# Mutating a minibinder against a Geoalkalibacter cupin

The target is a cupin domain-containing protein from Geoalkalibacter, and the binder is a helical miniprotein of 87 residues.

Target sequence: MAQPYKISAKKVVAQTDDLRVSEMTLAVGEEIPWHMHSLVSDTFYCLEGAARLQTREAPEGRLYRPGDSATLPPGEPHRVSNAGQGVCRVLLIQGIGHYDFLATEPPLTDNEEKPPTDHRRNDP

Starting binder: GEIDFSAAPDDPEEFARYLRRRGISFDEFLRERLPDEAERRRFRRLLRRSERKLRKVAKKYGLSNRHLAHLYALSVQTAIRRILRRR

This is the structural model for those sequences.
């Protein structure tokens, strides 16, 4: 699948036999929507600005500032967004393997209800 | 002893603790999973190559020693998952 989201920049800056390291730049309002990977893990390391990382266990998201990192195993739905007022730069470290991007629905929260028709408008 | 990786954690630091709790060294793991000595040597060379590249990344982006150690652990765990999937 081609890149199913739009951010200001993403480039591979290093690759080992086991890991691919990319630098990503997210402008204000940009995000990598809810998704998971079936076989590879993601590690995010914040370089500049602030990133918000949402997971099933933390749907409100946790803030990551320069020097903070998180690792997500395969099969863990997550969303990464720019949480600041300027550009957000992160390193994305992924395992080498069969890459996919499996769009997932946001986890339900206490204030979210069952799906009416608008659940269908989830990102195609 | 036998190693049951179906119960092993996905987090690299937890994975290292999992092996320590079972009393399994990494060398024992490799001998069990890669009984051919040439394959074990190749695997170790790949890990060392990866480690050198990760040190360069850490230097370029100013990552702390803690973060570099985390990347090493991730590299090892990812390589182990690759071995398990080759079945």
């Amino acid at each position: 699948m081609a890149q199913p989201y739009k951010i200001s920049a993403k480039k591979v800056v290093a690759q080992t036999d086991d890991l691919r390291v990319s630098e990503m730049t997210l402008a204000v309002g940009e995000e990598i929507p809810w998704h998971m990977h079936s076989l590879v893990s993601d590690t995010f390391y914040c370089l500049e600005g602030a990133a918000r990382l949402q997971t099933r266990e933390a749907p409100e998201g946790r803030l990551y500032r320069p020097g903070d990192s998180a690792t997500l195993p395969p099969g863990e739905p997550h969303r990464v967004s720019n949480a600041g007022q300027g550009v957000c730069r992160v390193l994305l470290i992924q395992g080498i393997g069969h890459y996919d991007f499996l769009a997932t629905e946001p986890p339900l929260t206490d204030n979210e209800e069952k799906p009416p028709t608008d659940h269908r408008r989830n990102d195609p | 002893g036998e190693i049951d990786f179906s119960a092993a954690p996905d987090d690299p630091e937890e994975f290292a603790r999992y092996l320590r709790r079972r009393g399994i060294s990494f060398d024992e793991f490799l001998r069990e999973r890669l009984p051919d000595e040439a394959e074990r040597r190749r695997f170790r060379r790949l890990l060392r190559r990866s480690e050198r590249k990760l040190r360069k990344v850490a230097k370029k982006y100013g990552l702390s020693n803690r973060h570099l150690a985390h990347l090493y652990a991730l590299s090892v765990q990812t390589a182990i998952r690759r071995i398990l999937r080759r079945r």

The site is a β-sheet face presenting the target's Leu19, Val21, Tyr45, Leu47, Leu91 and Ile93, bordered by Glu23 and a loop carrying Asp17 and Asp18. The binder covers it mainly with helices 3 and 4. All structures and binding changes here are computed predictions, not measurements.

## L46R + A79V

When L46R + A79V is introduced into the starting binder, predicted binding improves. In helix 3, Leu46 simply rests against the target's Asp17, whereas arginine also hydrogen-bonds to its backbone and forms a salt bridge with Asp18. Binder position 79, in helix 4, grazes that same Asp18 before and after. Charge complementarity is the likelier explanation, though the mutations are not separated. This variant becomes the current lead.

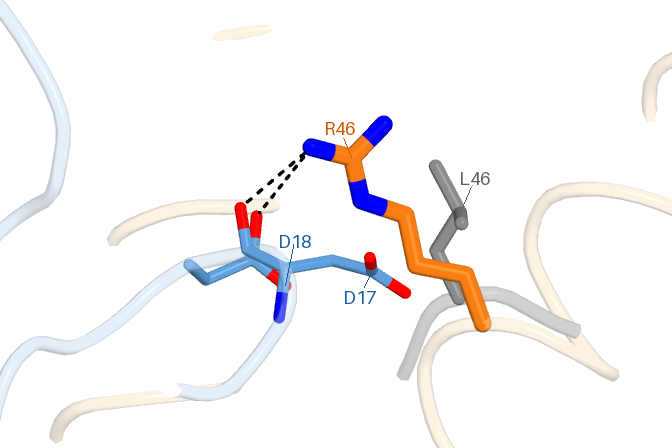
L46R beside the target's Asp17 and Asp18, with the old side chain gray, the new one orange and target residues blue. Only one of the repeated predictions is pictured each time, with dashes for its possible hydrogen bonds; the text goes by what most predictions agree on, which may be fewer bonds.

## R46M + R49E + L71P

Introducing R46M + R49E + L71P lowers predicted affinity. The binder's Met46 and Glu49 give up salt bridges to the target's acidic loop. Pro71 loses leucine's contacts with the target's Tyr45 and Ile93 and may distort helix 4. The binder moves, and the lead stands.

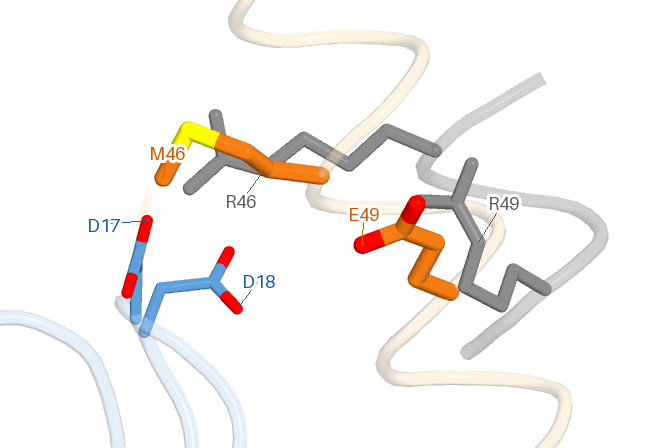
R46M and R49E with the target's Asp17 and Asp18.

## R49D + Y61F + H67K

The R49D + Y61F + H67K variant's modelled affinity probably sinks below the current lead's. The binder's Asp49 cannot pair with the target's Asp17. Phe61, in helix 3, keeps tyrosine's packing but lacks the hydroxyl that bonds to the target's Glu23. Lys67, in helix 4, trades histidine's hydrogen bonds for one to the target's Ser69. The polar losses may add up.

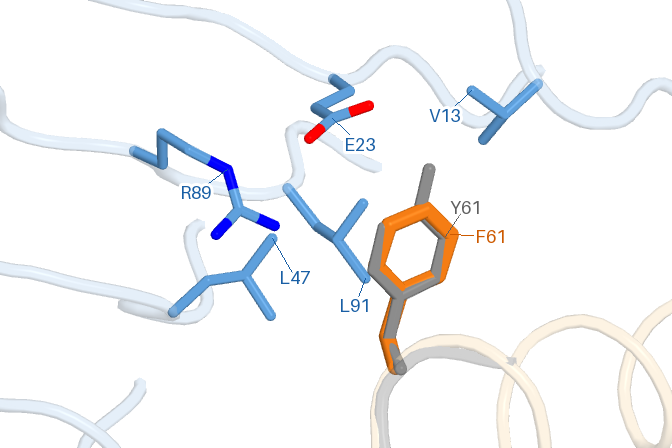
Y61F among the target's Val13, Glu23, Leu47 and Leu91.

## L54R + K60L

With L54R + K60L, predicted binding is greatly weakened. The binder's Leu54 lies against the target's Thr16 and Leu19; arginine finds no lasting partner, and neighboring helix 3 contacts go as the binder shifts. Lys60 only brushes the target's Val13, so putting a charge on a greasy patch at 54 seems the larger problem.

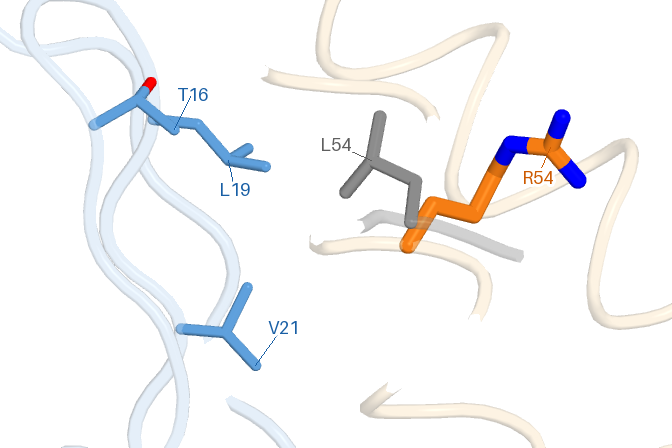
L54R with the target's Thr16, Leu19 and Val21.

## K53A + S75V + V76R

Introducing K53A + S75V + V76R raises predicted affinity. Ala53 gives up lysine's hydrogen bond to the target's Gln15 backbone, Val75 only skims the target's Leu19, and position 76 stays off the interface. The binder resettles, however: its Ser50 now bonds to the target's Thr16 and its Val57 meets Val21, while its Arg49 salt bridge disappears. A smaller residue at 53 may let helix 3 seat better. All three mutations carry forward.

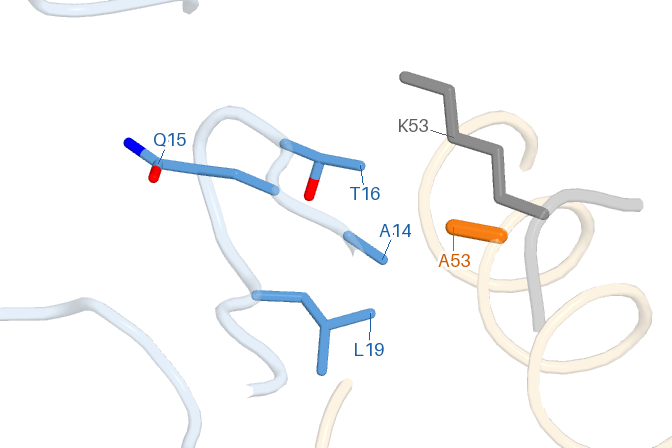
K53A with the target's Ala14, Gln15, Thr16 and Leu19.

## R46L + V79L + R82Q

The R46L + V79L + R82Q variant's predicted affinity falls far below the current lead's. In helix 4, Arg82 pairs with the target's Asp18 and bonds to the backbones of Asp17 and Ile96; glutamine merely grazes Ile96. The binder's Leu46 also forfeits its salt bridges, and Leu79 loses touch with the target. Removing both arginines plausibly unmoors this end of the binder, which shifts.

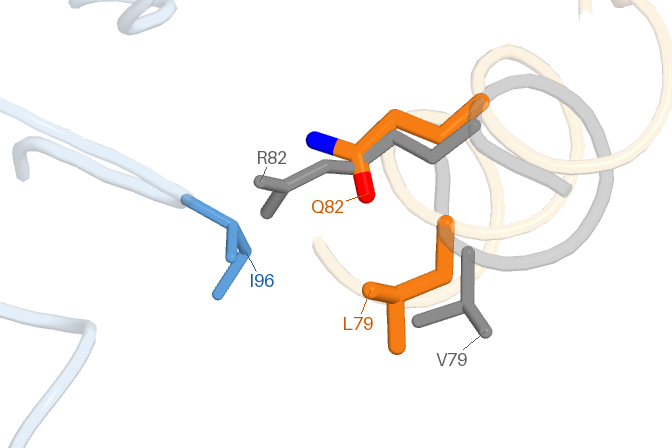
R82Q and V79L near the target's Ile96, with the old binder laid onto the new pose.

## R49S + L63W + V75W

When R49S + L63W + V75W enters the current lead, predicted binding weakens. Ser49, like arginine, hardly engages the target. Trp63, in the loop between helices 3 and 4, covers the target's Tyr45 and Leu91 as leucine does, while Trp75 adds contacts with the target's Asp18 and Leu19. The bulk may be hard to accommodate, since the binder moves and its His70 loses a hydrogen bond to the target's Thr71.

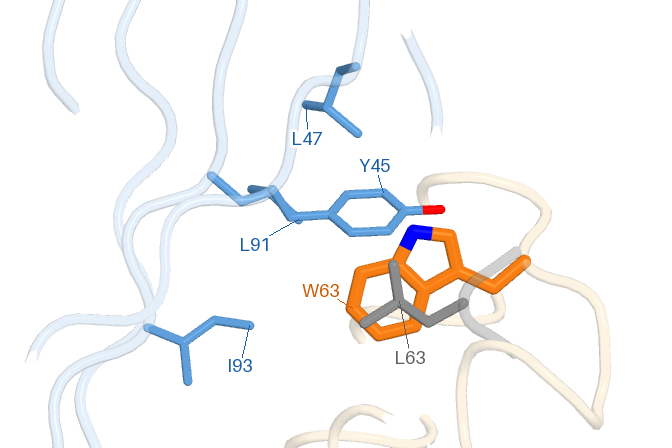
L63W with the target's Tyr45, Leu47, Leu91 and Ile93.

## R45Y + Y61H + R81L

Introducing R45Y + Y61H + R81L sharply lowers predicted affinity. Binder position 45 is away from the interface and Arg81 is peripheral, which points toward position 61. The shorter histidine loses both the hydrogen bond to the target's Glu23 and the contact with Leu91, and the binder is displaced.

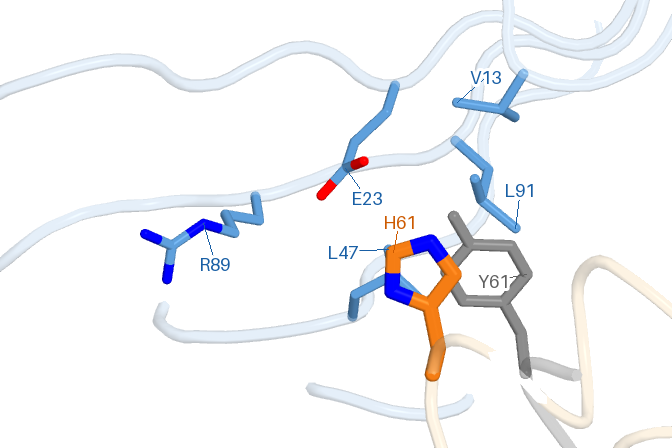
Y61H among the target's Val13, Glu23, Leu47 and Leu91.

## R49E + L63F + H67L

The R49E + L63F + H67L variant's modelled affinity probably rises above the current lead's. The binder's Phe63 retains contact with the target's Tyr45 and Leu91 and extends to Ile93. Leu67 gives up a hydrogen bond to the target's Ser69 but stays against Tyr45. Better hydrophobic coverage may outweigh placing the binder's Glu49 near the target's like-charged Asp17. This becomes the current lead.

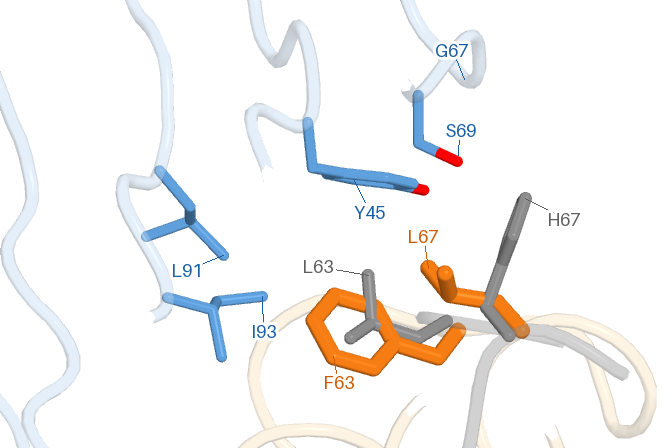
H67L and L63F with the target's Tyr45, Ser69, Leu91 and Ile93.

## T78S + V79A + R85A

With T78S + V79A + R85A, predicted binding is weakened. All three shorten side chains in helix 4. Ser78 touches the target's Ile96 instead of Gly95, while Ala79 and Ala85 no longer reach the target's Asp18 and Leu39, respectively. Thinner packing along this edge is a reasonable explanation.

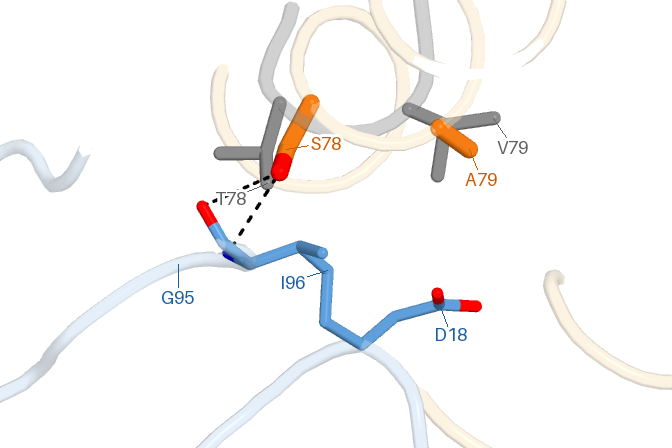
T78S and V79A with the target's Asp18, Gly95 and Ile96.

## S50T + F63L

Introducing S50T + F63L reduces predicted affinity. The binder's Thr50 preserves serine's hydrogen bond to the target's Thr16 and its contact with Leu19. Leu63 keeps the target's Tyr45 but loses Leu91 and Ile93, which suggests that the phenyl ring matters, although threonine's extra methyl could contribute.

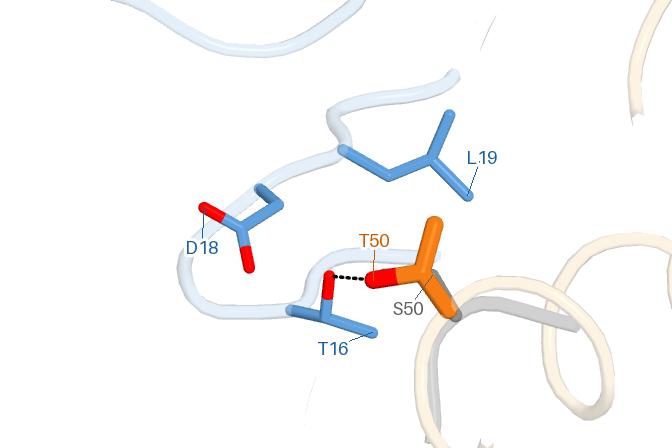
S50T with the target's Thr16, Asp18 and Leu19.

## V57I + L67W + T78R

The V57I + L67W + T78R variant's computed affinity probably drops below the current lead's. Ile57 moves from the target's Val21 to Val13 and Ala14, Trp67 spreads onto the target's Thr43 and Ser69, and Arg78 bonds to the target's Ser41 and Thr43. But the binder shifts and its Phe63 leaves the target's Ile93, so the larger side chains may disturb the existing fit.

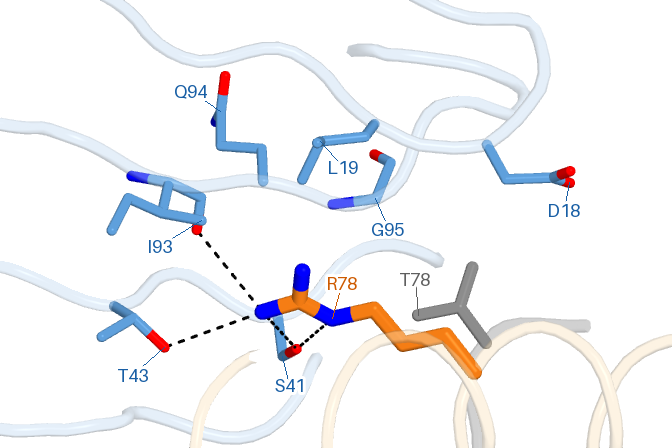
T78R with the target's Ser41, Thr43 and Gly95.

## V57A + L67F + L74F

When V57A + L67F + L74F is introduced, predicted binding is essentially unchanged. Ala57 loses the target's Val21. Phe67 reaches beyond the target's Tyr45 to Thr43, Ser69 and Ile93, and Phe74 turns leucine's glancing contacts in helix 4 into packing around the target's Ser41 and Gly95. The binder's Phe63 meanwhile loses the target's Ile93. Gains and losses may cancel, and the lead is retained.

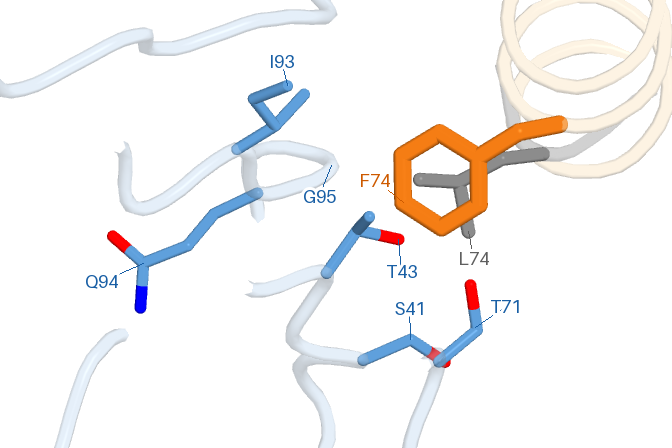
L74F with the target's Ser41, Thr71, Gln94 and Gly95.

## R46H + L74H + T78H

Introducing R46H + L74H + T78H lowers predicted affinity. His46 still touches the target's Asp17 but, being shorter and mostly neutral, loses the Asp18 salt bridge. His74 makes only light contact, and His78 adds a hydrogen bond to the target's Ser41, apparently too little to compensate.

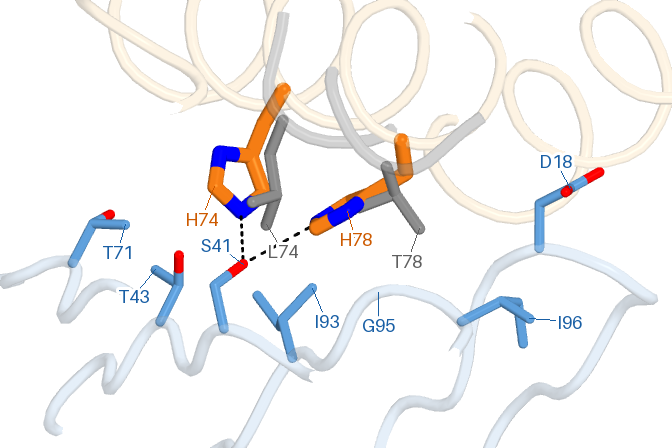
T78H and L74H with the target's Ser41, Thr71 and Gly95.

## S50V + L74N + T78S

The S50V + L74N + T78S variant's predicted affinity probably stays level with the current lead's. Val50 cannot hydrogen-bond to the target's Thr16, but Ser78 gains a bond to the target's Gly95 backbone, perhaps an even exchange. Asn74 is as loosely engaged as leucine. These mutations are not kept.

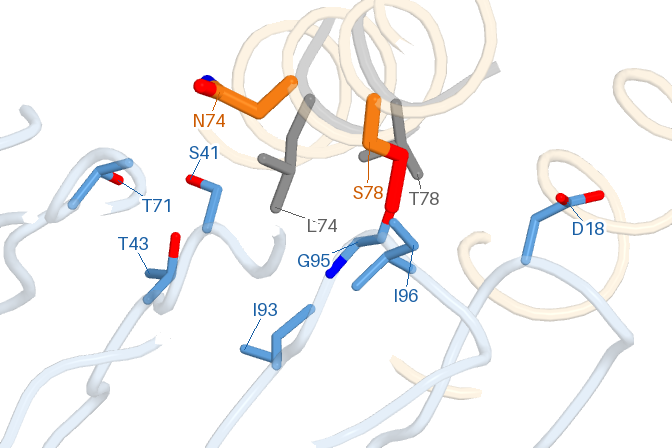
T78S and L74N with the target's Ser41, Thr71 and Gly95.

## P12R + R46F + V75E

With P12R + R46F + V75E, predicted binding is much weaker. Arg12, in helix 1, loses proline's contact with the target's Thr71. Phe46 touches the target's Asp18 without offering a countercharge, and Glu75 puts a carboxylate against the target's Leu19. Both seem poor chemical matches, and the binder's Ser50 also loses its contacts.

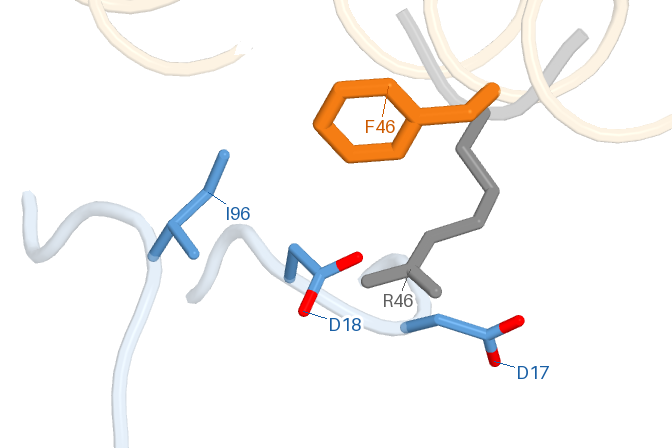
R46F with the target's Asp17, Asp18 and Ile96.

## F63Y + L71N + V79S

Introducing F63Y + L71N + V79S greatly lowers predicted affinity. Tyr63 keeps phenylalanine's partners, Asn71 stays against the target's Thr43 and Ile93 and even bonds to Thr43, and Ser79 loosens from the target's Asp18. These contacts hardly explain so large a fall. The cost may lie in stripping water from polar groups to bury them on a hydrophobic face.

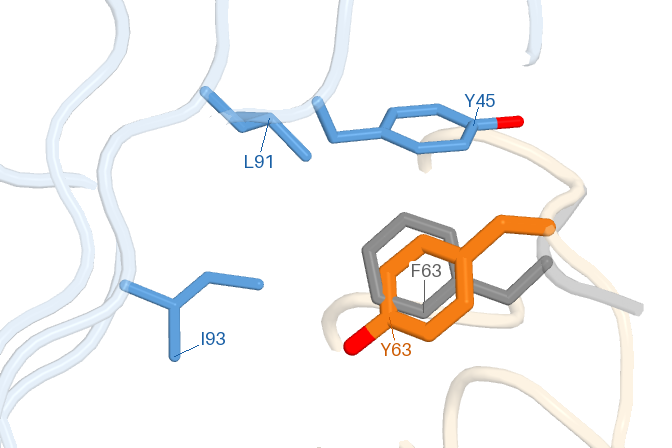
F63Y with the target's Tyr45, Leu91 and Ile93.

## H70D + L71W + R85S

The H70D + L71W + R85S variant's modelled affinity probably slips below the current lead's. Asp70 bonds to the target's Tyr45 instead of Thr71, and Ser85 loses the target's Leu39. The binder's Trp71 leaves the target's Thr43 and stretches toward Leu19, Gly95 and Ile96. The binder repositions, perhaps because the indole is too large there.

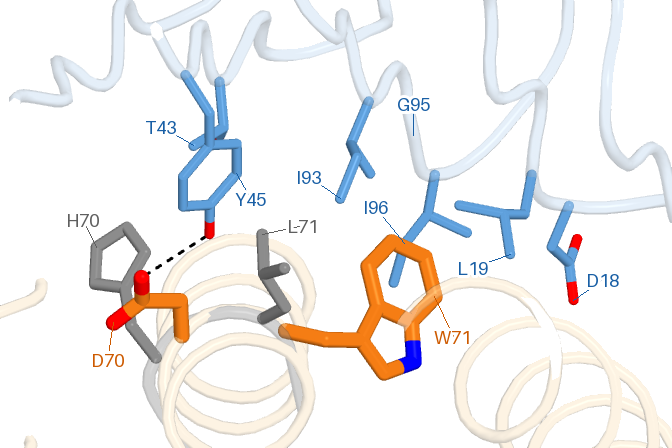
L71W and H70D with the target's Leu19, Thr43, Tyr45 and Ile93.

## V79E + R82I

When V79E + R82I is introduced, predicted binding weakens. The binder's Ile82 loses arginine's salt bridge and backbone hydrogen bonds, while Glu79 brings negative charge close to the target's Asp18. Attraction to the acidic loop appears to give way to repulsion.

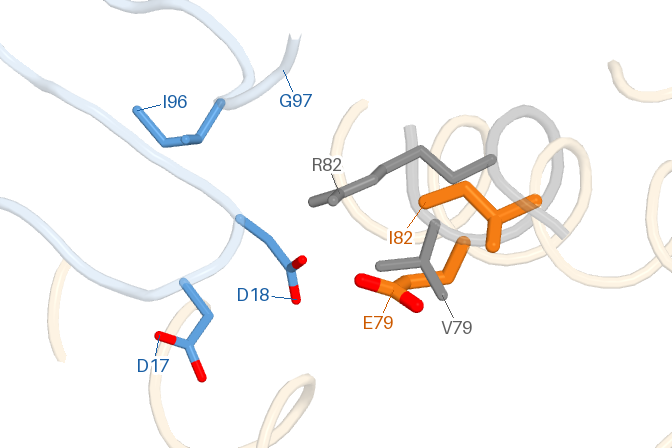
R82I and V79E with the target's Asp17, Asp18, Ile96 and Gly97.

## The final design

The best design carries L46R + R49E + K53A + L63F + H67L + S75V + V76R + A79V. It is predicted to bind far better than the starting binder, with a confidently modelled interface.

Final binder: GEIDFSAAPDDPEEFARYLRRRGISFDEFLRERLPDEAERRRFRRRLRESERALRKVAKKYGFSNRLLAHLYALVRQTVIRRILRRR

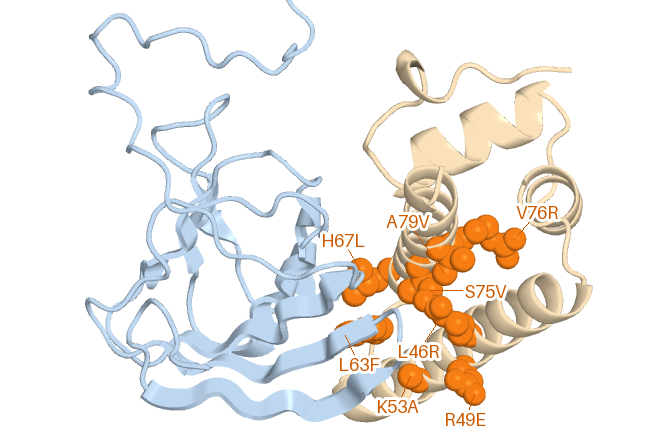
The final complex, with the target pale blue, the binder pale orange and side chains that differ from the start as orange spheres.

## What this target wants

Because mutations come in groups, individual roles remain inferences. The predictions favor positive charge at the target's Asp17 and Asp18 loop, supplied by the binder's Arg46 and Arg82. Every variant that replaces either fares worse, whereas binder position 49 can do without its arginine.

Across the sheet, they favor well-fitted hydrophobic side chains: the binder's Leu54 on the target's Leu19, Phe63 over Tyr45, Leu91 and Ile93, Leu67 on Tyr45, and Leu71 on Thr43 and Ile93. The binder's Tyr61 suits the boundary, with its ring against the target's Leu47 and Leu91 and its hydroxyl reaching Glu23. Alanine at binder position 53 and valines at 75 and 79 accompany gains, while 50 and 74 tolerate some variation.

The predictions disfavor charges against the target's Leu19, polar groups in the hydrophobic center, an acid facing Asp18, and proline within helix 4. Tryptophans also warrant caution: every variant that adds one shifts the binder and lowers predicted affinity, even when the ring makes new contacts.